# Nanobody mutations against an Hpt domain-containing protein

The target is an Hpt domain-containing protein from Planctomycetota.

Target sequence: MIRLKNMDSVQPIYSQLACDPEIADIVDMFVSEIPGRVEKMLRQLNEKNWDELQRTAHQLKGSAGSYGFEPLSPSAHRVEQAIRNGEPEETIRQCVVELIDLCGQVRCGRPE

Starting nanobody, numbered sequentially: EVQLVESGGGLVQAGGSLRLSCVASGITLINKYMAWYRQPPGNERDWVATIINSWSLYADSVKGRFTVSRDNAKNTLYLQMNSLEPEDTATYYCWDVTNDIWGQGTLVTVSS

Co-folded model of the target and the binder:
Amino acid sequence: MIRLKNMDSVQPIYSQLACDPEIADIVDMFVSEIPGRVEKMLRQLNEKNWDELQRTAHQLKGSAGSYGFEPLSPSAHRVEQAIRNGEPEETIRQCVVELIDLCGQVRCGRPE
Amino acid sequence: EVQLVESGGGLVQAGGSLRLSCVASGITLINKYMAWYRQPPGNERDWVATIINSWSLYADSVKGRFTVSRDNAKNTLYLQMNSLEPEDTATYYCWDVTNDIWGQGTLVTVSS
């Protein structure tokens, strides 16, 4: 467990669609799947499997937007672009780490 | 020069516990995005756990038994391993995900 306060004042990310009772269960399911998506991206990064990493980032970009977690979409897009543009491995890694950090801020429910 | 040095491995009986340490030197921010991997004899490296800013994530095979943590004052990452099983036998590595730096590994052998 991380016990240090995030130095940049981490702010939770909630769905813009959380008020809609018809999609609340789907939003909860998306949030519950985040740990698996993070593990997948870390494995792909470690294996230097750029094609699969690009695909995973693409899928996360679309689903995050669809379920109202828009702040993730630009970060996922940057991972896609870094790979597509042939950026240095270090740049791709930094983009993935940034996306994973945002994934850790995702929460169910609504801000109070 | 950036280095990661693992320690704490050894021979332990099934059901026992070990705490691994990964001491970082040469960088001041290693504590943000770190992971533990393990390589069973004759096999590929498998993901074990990741610690990032506000949360930790575990492989299903170790969830509930292993805990990752860090001590920023000592620039050290820990892996507490409880209820060890023979299939946990492996060389354990820490990985600085951001800088793509691996430690040399520490061998854990779990005997029945």

All structures and binding changes here are computed predictions, not measurements.

## CDR2 and CDR3 against the target helices

Q: What do the binder mutations Ile52Tyr and Trp95Tyr do?

A: The predicted effect is negative, so the starting design remains the baseline. There, Ile52 in CDR2 rests against target Ile100, and Trp95 in CDR3 against target Leu45 and Asn46. The variant cannot be placed reliably, leaving both tyrosines' contacts unknown.

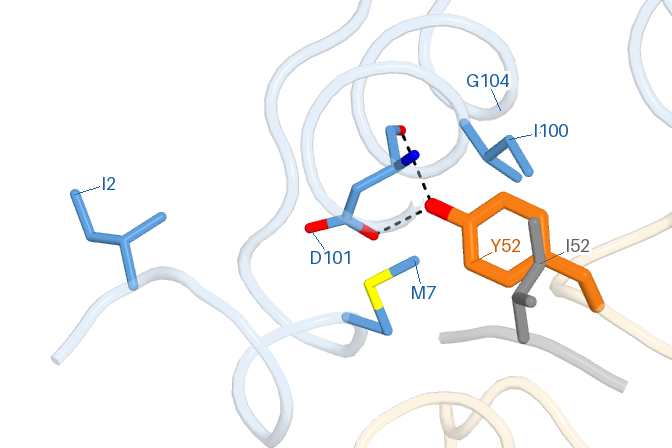
Ile52Tyr near target Ile100 and Asp101, with the old side chain gray, the new one orange and target residues blue. These views use one predicted model apiece and draw its polar contacts as dashes; the discussion ignores those that don't recur across predictions.

Q: What about Ser54Lys with Val97Ala?

A: This pair also has a negative predicted effect. Binder Ser54 has no stable contact, while binder Val97 touches target Leu42. Alanine may sacrifice that hydrophobic contact, but no dependable pose confirms it.

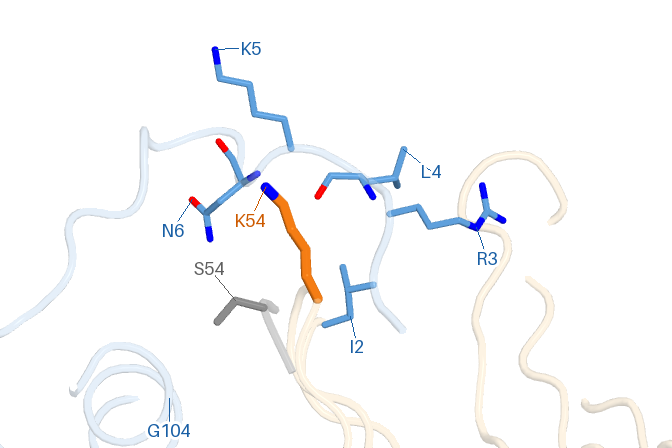
Ser54Lys, overlaid on the baseline pose, near target Arg3, Leu4 and Lys5.

Q: How do Ile52Asn, Val97Gln and Asp100Tyr fare?

A: The prediction is negative. Polar amides replace the hydrophobic partners of target Ile100 and Leu42, and tyrosine cannot keep binder Asp100's salt bridges to target Lys48 and Arg93. With the new pose uncertain, the cause is unresolved.

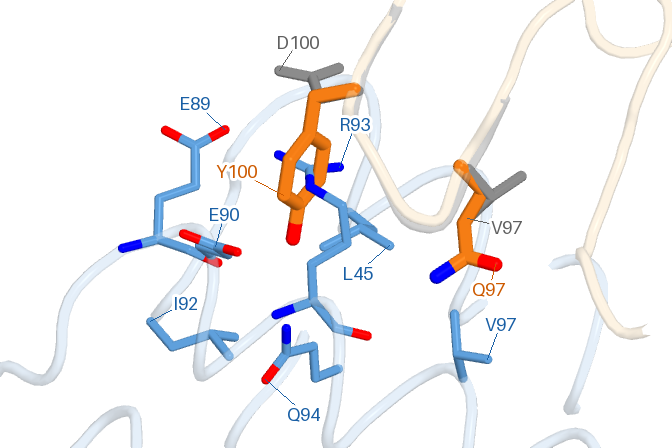
Asp100Tyr and Val97Gln, overlaid on the baseline pose, near target Leu45, Glu89 and Arg93.

Q: What follows from Ile52Gly, Ser54His and Leu57Phe?

A: The predicted effect is positive, and this variant becomes the baseline. Phe57 keeps leucine's contacts with target Pro35 and Val38 and extends to Ile34, Cys103 and Gly104, a largely nonpolar patch that plausibly suits a broad ring. His54 meets target Asp8 and Val10, hydrogen bonding to the Asp8 backbone, while Gly52 gives up target Ile100.

The binder also shifts, and its Trp55 replaces Asn53 as a hydrogen-bond partner of target Asp101. No single mutation can take the credit.

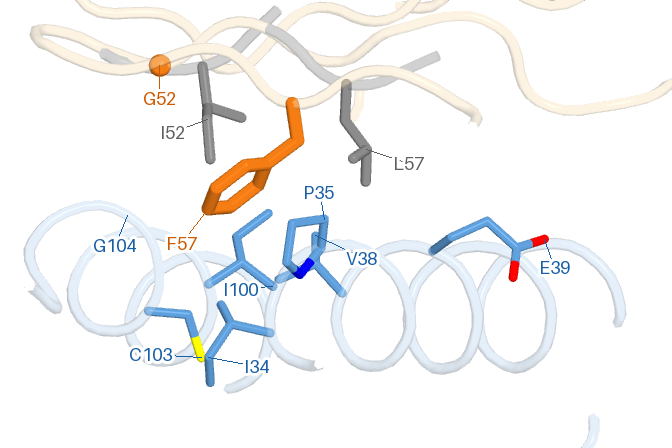
Leu57Phe and Ile52Gly with target Ile34, Pro35, Val38, Ile100 and Cys103.

## Around target Asp101 and Arg93

Q: What happens with Tyr33Phe, His54Asp and Trp55Glu?

A: The predicted effect is about neutral, and the baseline stays. Binder positions 33, in CDR1, and 55 lose their hydrogen bonds to target Asp101, and Asp54 keeps target Val10 but loses Asp8. In possible compensation, Phe33 reaches target Ile100 and Glu55 forms a salt bridge with target Arg107.

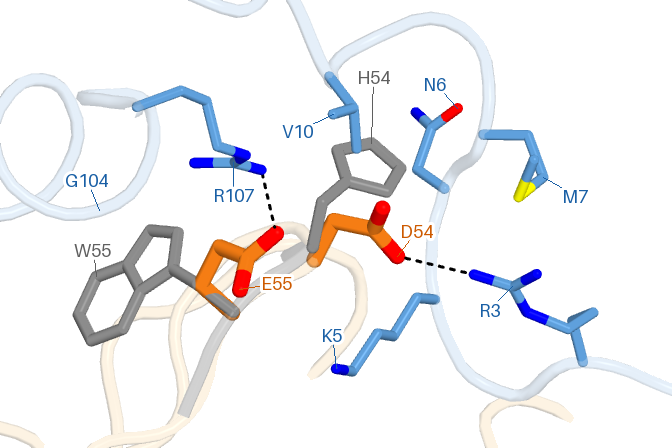
His54Asp and Trp55Glu near target Val10, Gly104 and Arg107.

Q: And Tyr33Phe combined with Trp95His and Asp100Tyr?

A: Here the predicted effect is strongly negative. The mutations remove Tyr33's hydrogen-bonding hydroxyl, shrink the ring lying against target Leu42 and Asn46, and erase the charge paired with target Lys48 and Arg93. No reliable pose emerges. Since Phe33 is tolerated in the previous variant, the CDR3 changes are the likelier cause.

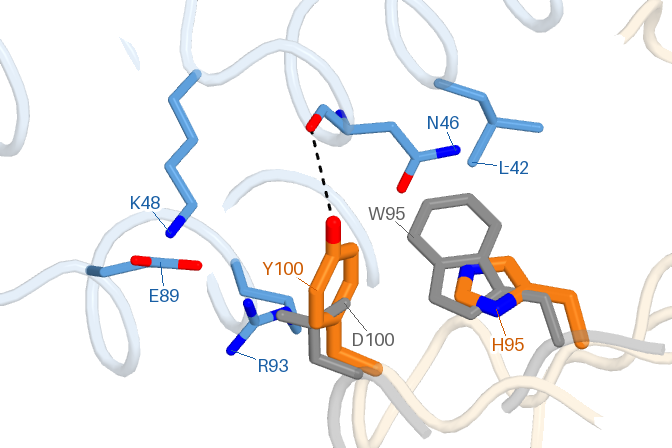
Asp100Tyr and Trp95His with target Leu42, Asn46, Lys48 and Arg93.

Q: What comes of Tyr33Ser and Asp100Asn?

A: A strongly positive predicted effect makes this the new baseline. Ser33 only grazes target Val97 and Ile100 and loses tyrosine's hydrogen bond to Asp101, while binder Val97 gains contact with target Val97. Asn100 still lies against target Arg93, without the salt bridges but also without a negative charge near target Glu89.

Relief of that repulsion, or the room freed at binder position 33, may outweigh the lost bonds. The variant does not separate these possibilities.

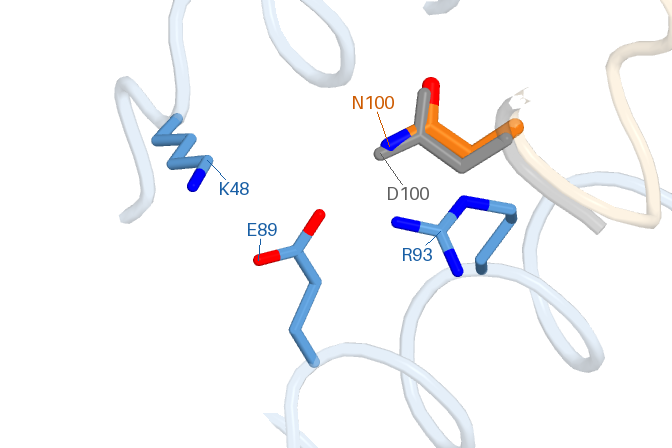
Asp100Asn among target Lys48, Glu89 and Arg93.

## The CDR1 and CDR2 loops

Q: How does the design respond to Asn31His, Asn53Asp and Phe57Arg?

A: The predicted effect is sharply negative. In the baseline, Asn31 has no lasting contact, Asn53 brushes target Val10 and Asp101, and Phe57 covers the patch around target Val38. The variant has no trustworthy pose, but a charge on that patch and an acid beside Asp101 could both be costly.

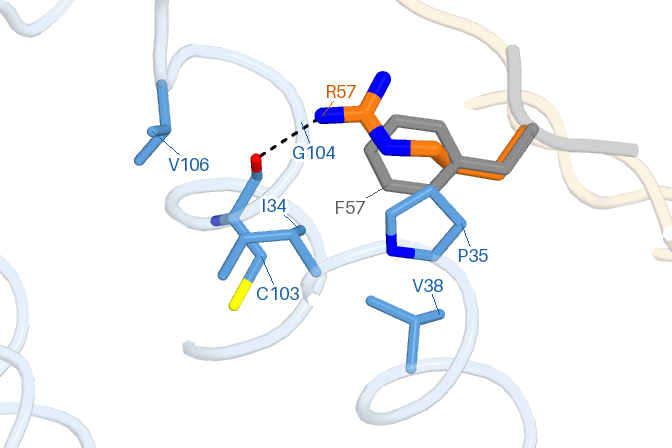
Phe57Arg with target Ile34, Pro35, Val38 and Cys103.

Q: What do Ser33Leu, Asn53Val and Trp55Gly change?

A: Their predicted effect is positive, and all three join the baseline. Leu33 settles against target Val97 and Ile100, a hydrophobic match that serine scarcely reaches. Val53 contacts target Asp101 and makes a backbone hydrogen bond to it.

Gly55 surrenders tryptophan's packing and hydrogen bond, merely skimming target Gly104. Meanwhile binder His54 leaves target Val10 for Asp101 and Gly104, and framework Trp47 gains target Pro35. Removing the bulky ring may let its neighbours move closer.

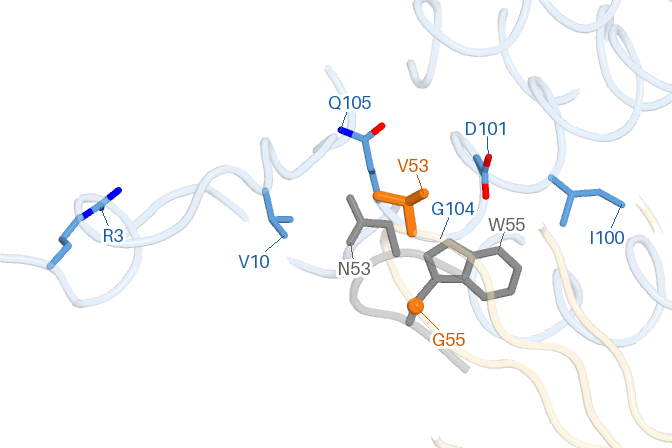
Asn53Val and Trp55Gly near target Ile100, Asp101, Gly104 and Gln105.

Q: Where do Thr28Asp, Ile30Ser and Ser56Thr lead?

A: The prediction is essentially unchanged, and they are not kept. None of these binder positions steadily touches the target before or after, which probably explains the tolerance, although His54 loses target Gly104.

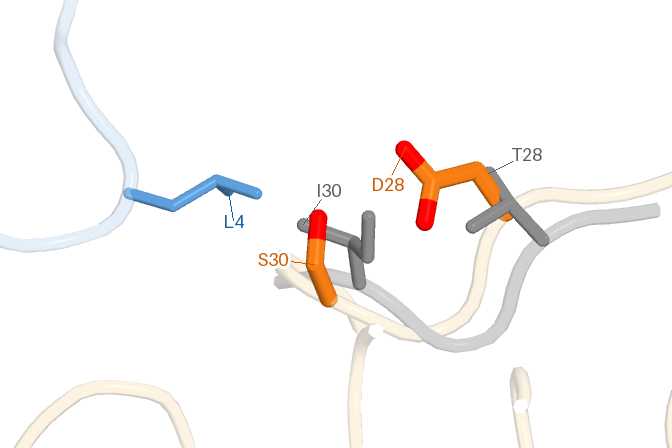
Ile30Ser and Thr28Asp with target Leu4.

Q: What is the result of Gly52Ser, His54Arg and Tyr58Ala?

A: A roughly neutral predicted effect leaves the baseline in place. Ser52 hydrogen bonds to target Asp101. Arg54 adds a salt bridge and a backbone hydrogen bond there, retaining histidine's bond to target Gln105. Binder position 58 only brushes target Pro35 either way. The contacts do not explain why the added bonds bring no gain.

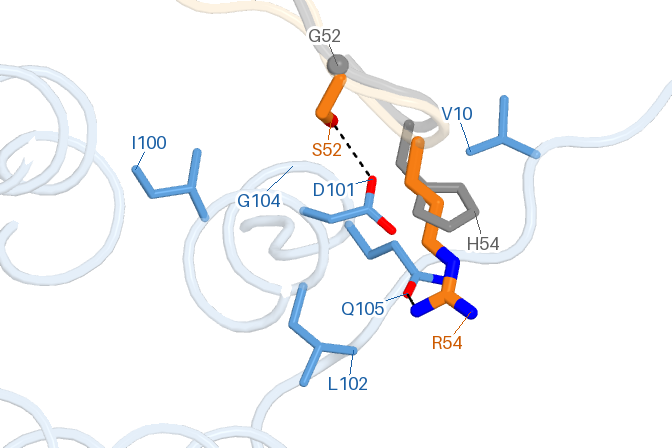
His54Arg and Gly52Ser beside target Asp101 and Gln105.

## The hydrophobic face and its edges

Q: How do Leu33Phe, Gly52Ala and Phe57Met compare with the baseline?

A: The predicted effect is negative. Phe33 touches the same target residues as leucine, Ala52 presses against target Asp101, and Met57 no longer reaches target Cys103. Binder His54 gains hydrogen bonds to Asp101, but Val53 loses its own, and Thr50 leaves target Leu42. Poorer nonpolar coverage may outweigh the polar gains.

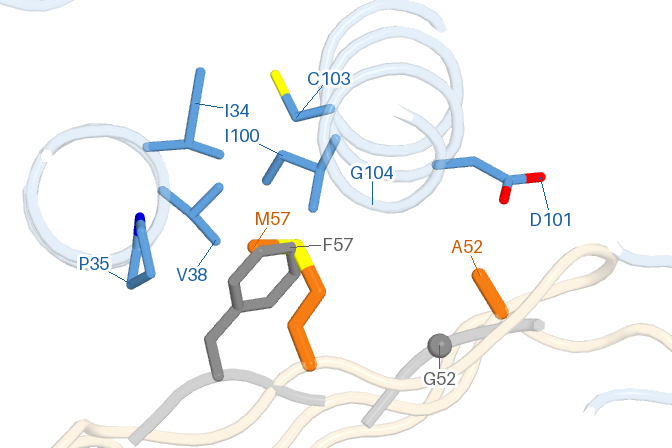
Phe57Met and Gly52Ala with target Val38, Asp101 and Cys103.

Q: What about Leu33Tyr, Trp95Tyr and Val97Pro?

A: Together they have a large negative predicted effect. Tyr33 extends to target Asp101, and Pro97 adds target Val97 to valine's contacts. Tyr95 hydrogen bonds to target Asn46 and Arg93 but loses Leu42. Binder Thr50 also leaves Leu42, and Thr98 loses its backbone hydrogen bond to target Gln94. The new bonds may be a poor exchange for covering that leucine.

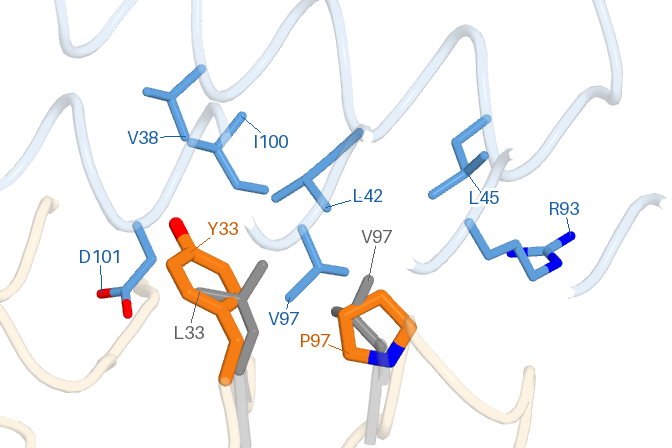
Leu33Tyr and Val97Pro near target Leu42, Arg93, Val97 and Ile100.

Q: What happens with Leu33Met, Val53Thr and Phe57Lys?

A: The prediction is strongly negative. The original residues contact target Val97 and Ile100, Asp101, and the Val38 patch, respectively; their replacements cannot be positioned with confidence. Lysine is the most drastic change and, like arginine earlier, may be ill suited to that nonpolar surface.

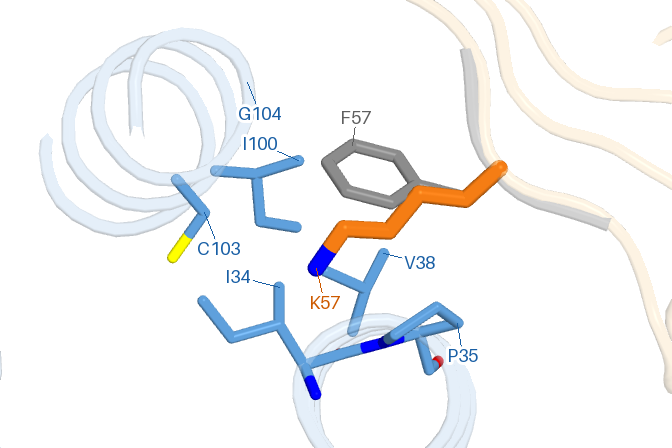
Phe57Lys, overlaid on the baseline pose, near target Ile34, Pro35 and Val38.

Q: How do Gly52Leu, Tyr58Asp and Asn100His fare?

A: Their predicted effect is also strongly negative. Despite its size, Leu52 only skims target Ile100, Asp101 and Gly104. Asp58 loses a faint contact with target Pro35, while His100 stays against target Arg93. Elsewhere, binder Trp47 loses target Pro35, His54 loses target Gly104, and binder Val97 loses its backbone bond to Arg93, suggesting a poorer overall fit.

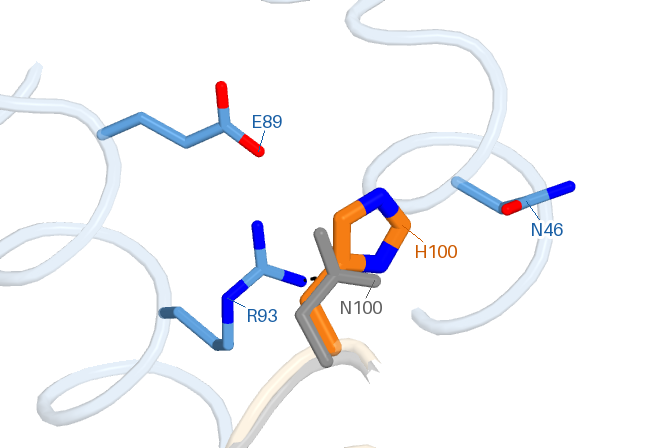
Asn100His with target Asn46, Glu89 and Arg93.

Q: What do Leu33Phe, Thr50Ala and Phe57Val do?

A: The predicted effect is negative. Val57 retains target Pro35 and Val38 but misses Ile34, Cys103 and Gly104, and Ala50 loses target Leu42. Phe33 adds target Asp101, and binder Trp47 picks up target Val38 and Leu42, apparently too little to offset the shorter side chains.

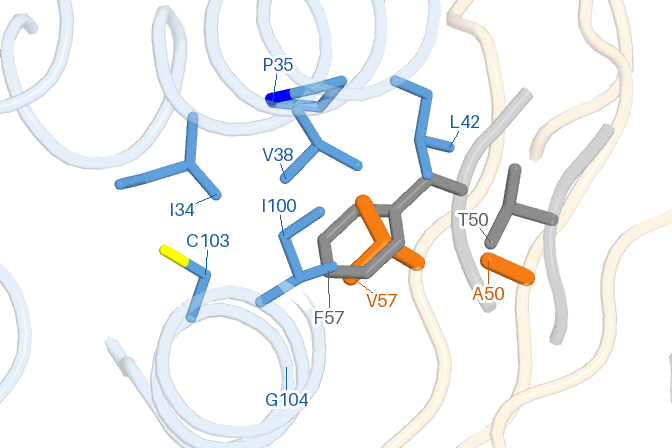
Phe57Val and Thr50Ala with target Pro35, Val38, Leu42 and Cys103.

## The whole interface

The best design carries Tyr33Leu, Ile52Gly, Asn53Val, Ser54His, Trp55Gly, Leu57Phe and Asp100Asn. Relative to the start, the predicted effect is strongly positive, and the interface is modelled with confidence.

Final sequence: EVQLVESGGGLVQAGGSLRLSCVASGITLINKLMAWYRQPPGNERDWVATIGVHGSFYADSVKGRFTVSRDNAKNTLYLQMNSLEPEDTATYYCWDVTNNIWGQGTLVTVSS

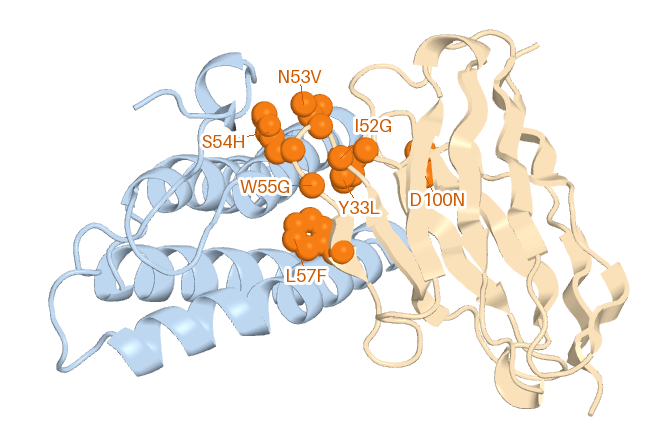
The final complex, with the target pale blue, the binder pale orange and side chains that differ from the start as orange spheres.

The predictions favor broad hydrophobic coverage of the target helices: binder Phe57 on the patch around target Val38, Leu33 on target Val97 and Ile100, and binder Thr50, Trp95 and Val97 around target Leu42. Hydrogen bonds border this packing, from His54 to target Gln105 and through backbone contacts at binder positions 53, 97 and 98. The favored design also has glycine at 52 and 55 and neutral Asn100 beside target Arg93.

Because the mutations come in groups, individual preferences are inferences. On the binder, the predictions favor avoiding charged or smaller residues at 57, smaller rings at 95, bulk at 52 and rings at 100. At 33, leucine appears preferable to an aromatic residue. Extra polar bonds to target Asp101 do not by themselves assure better predicted binding.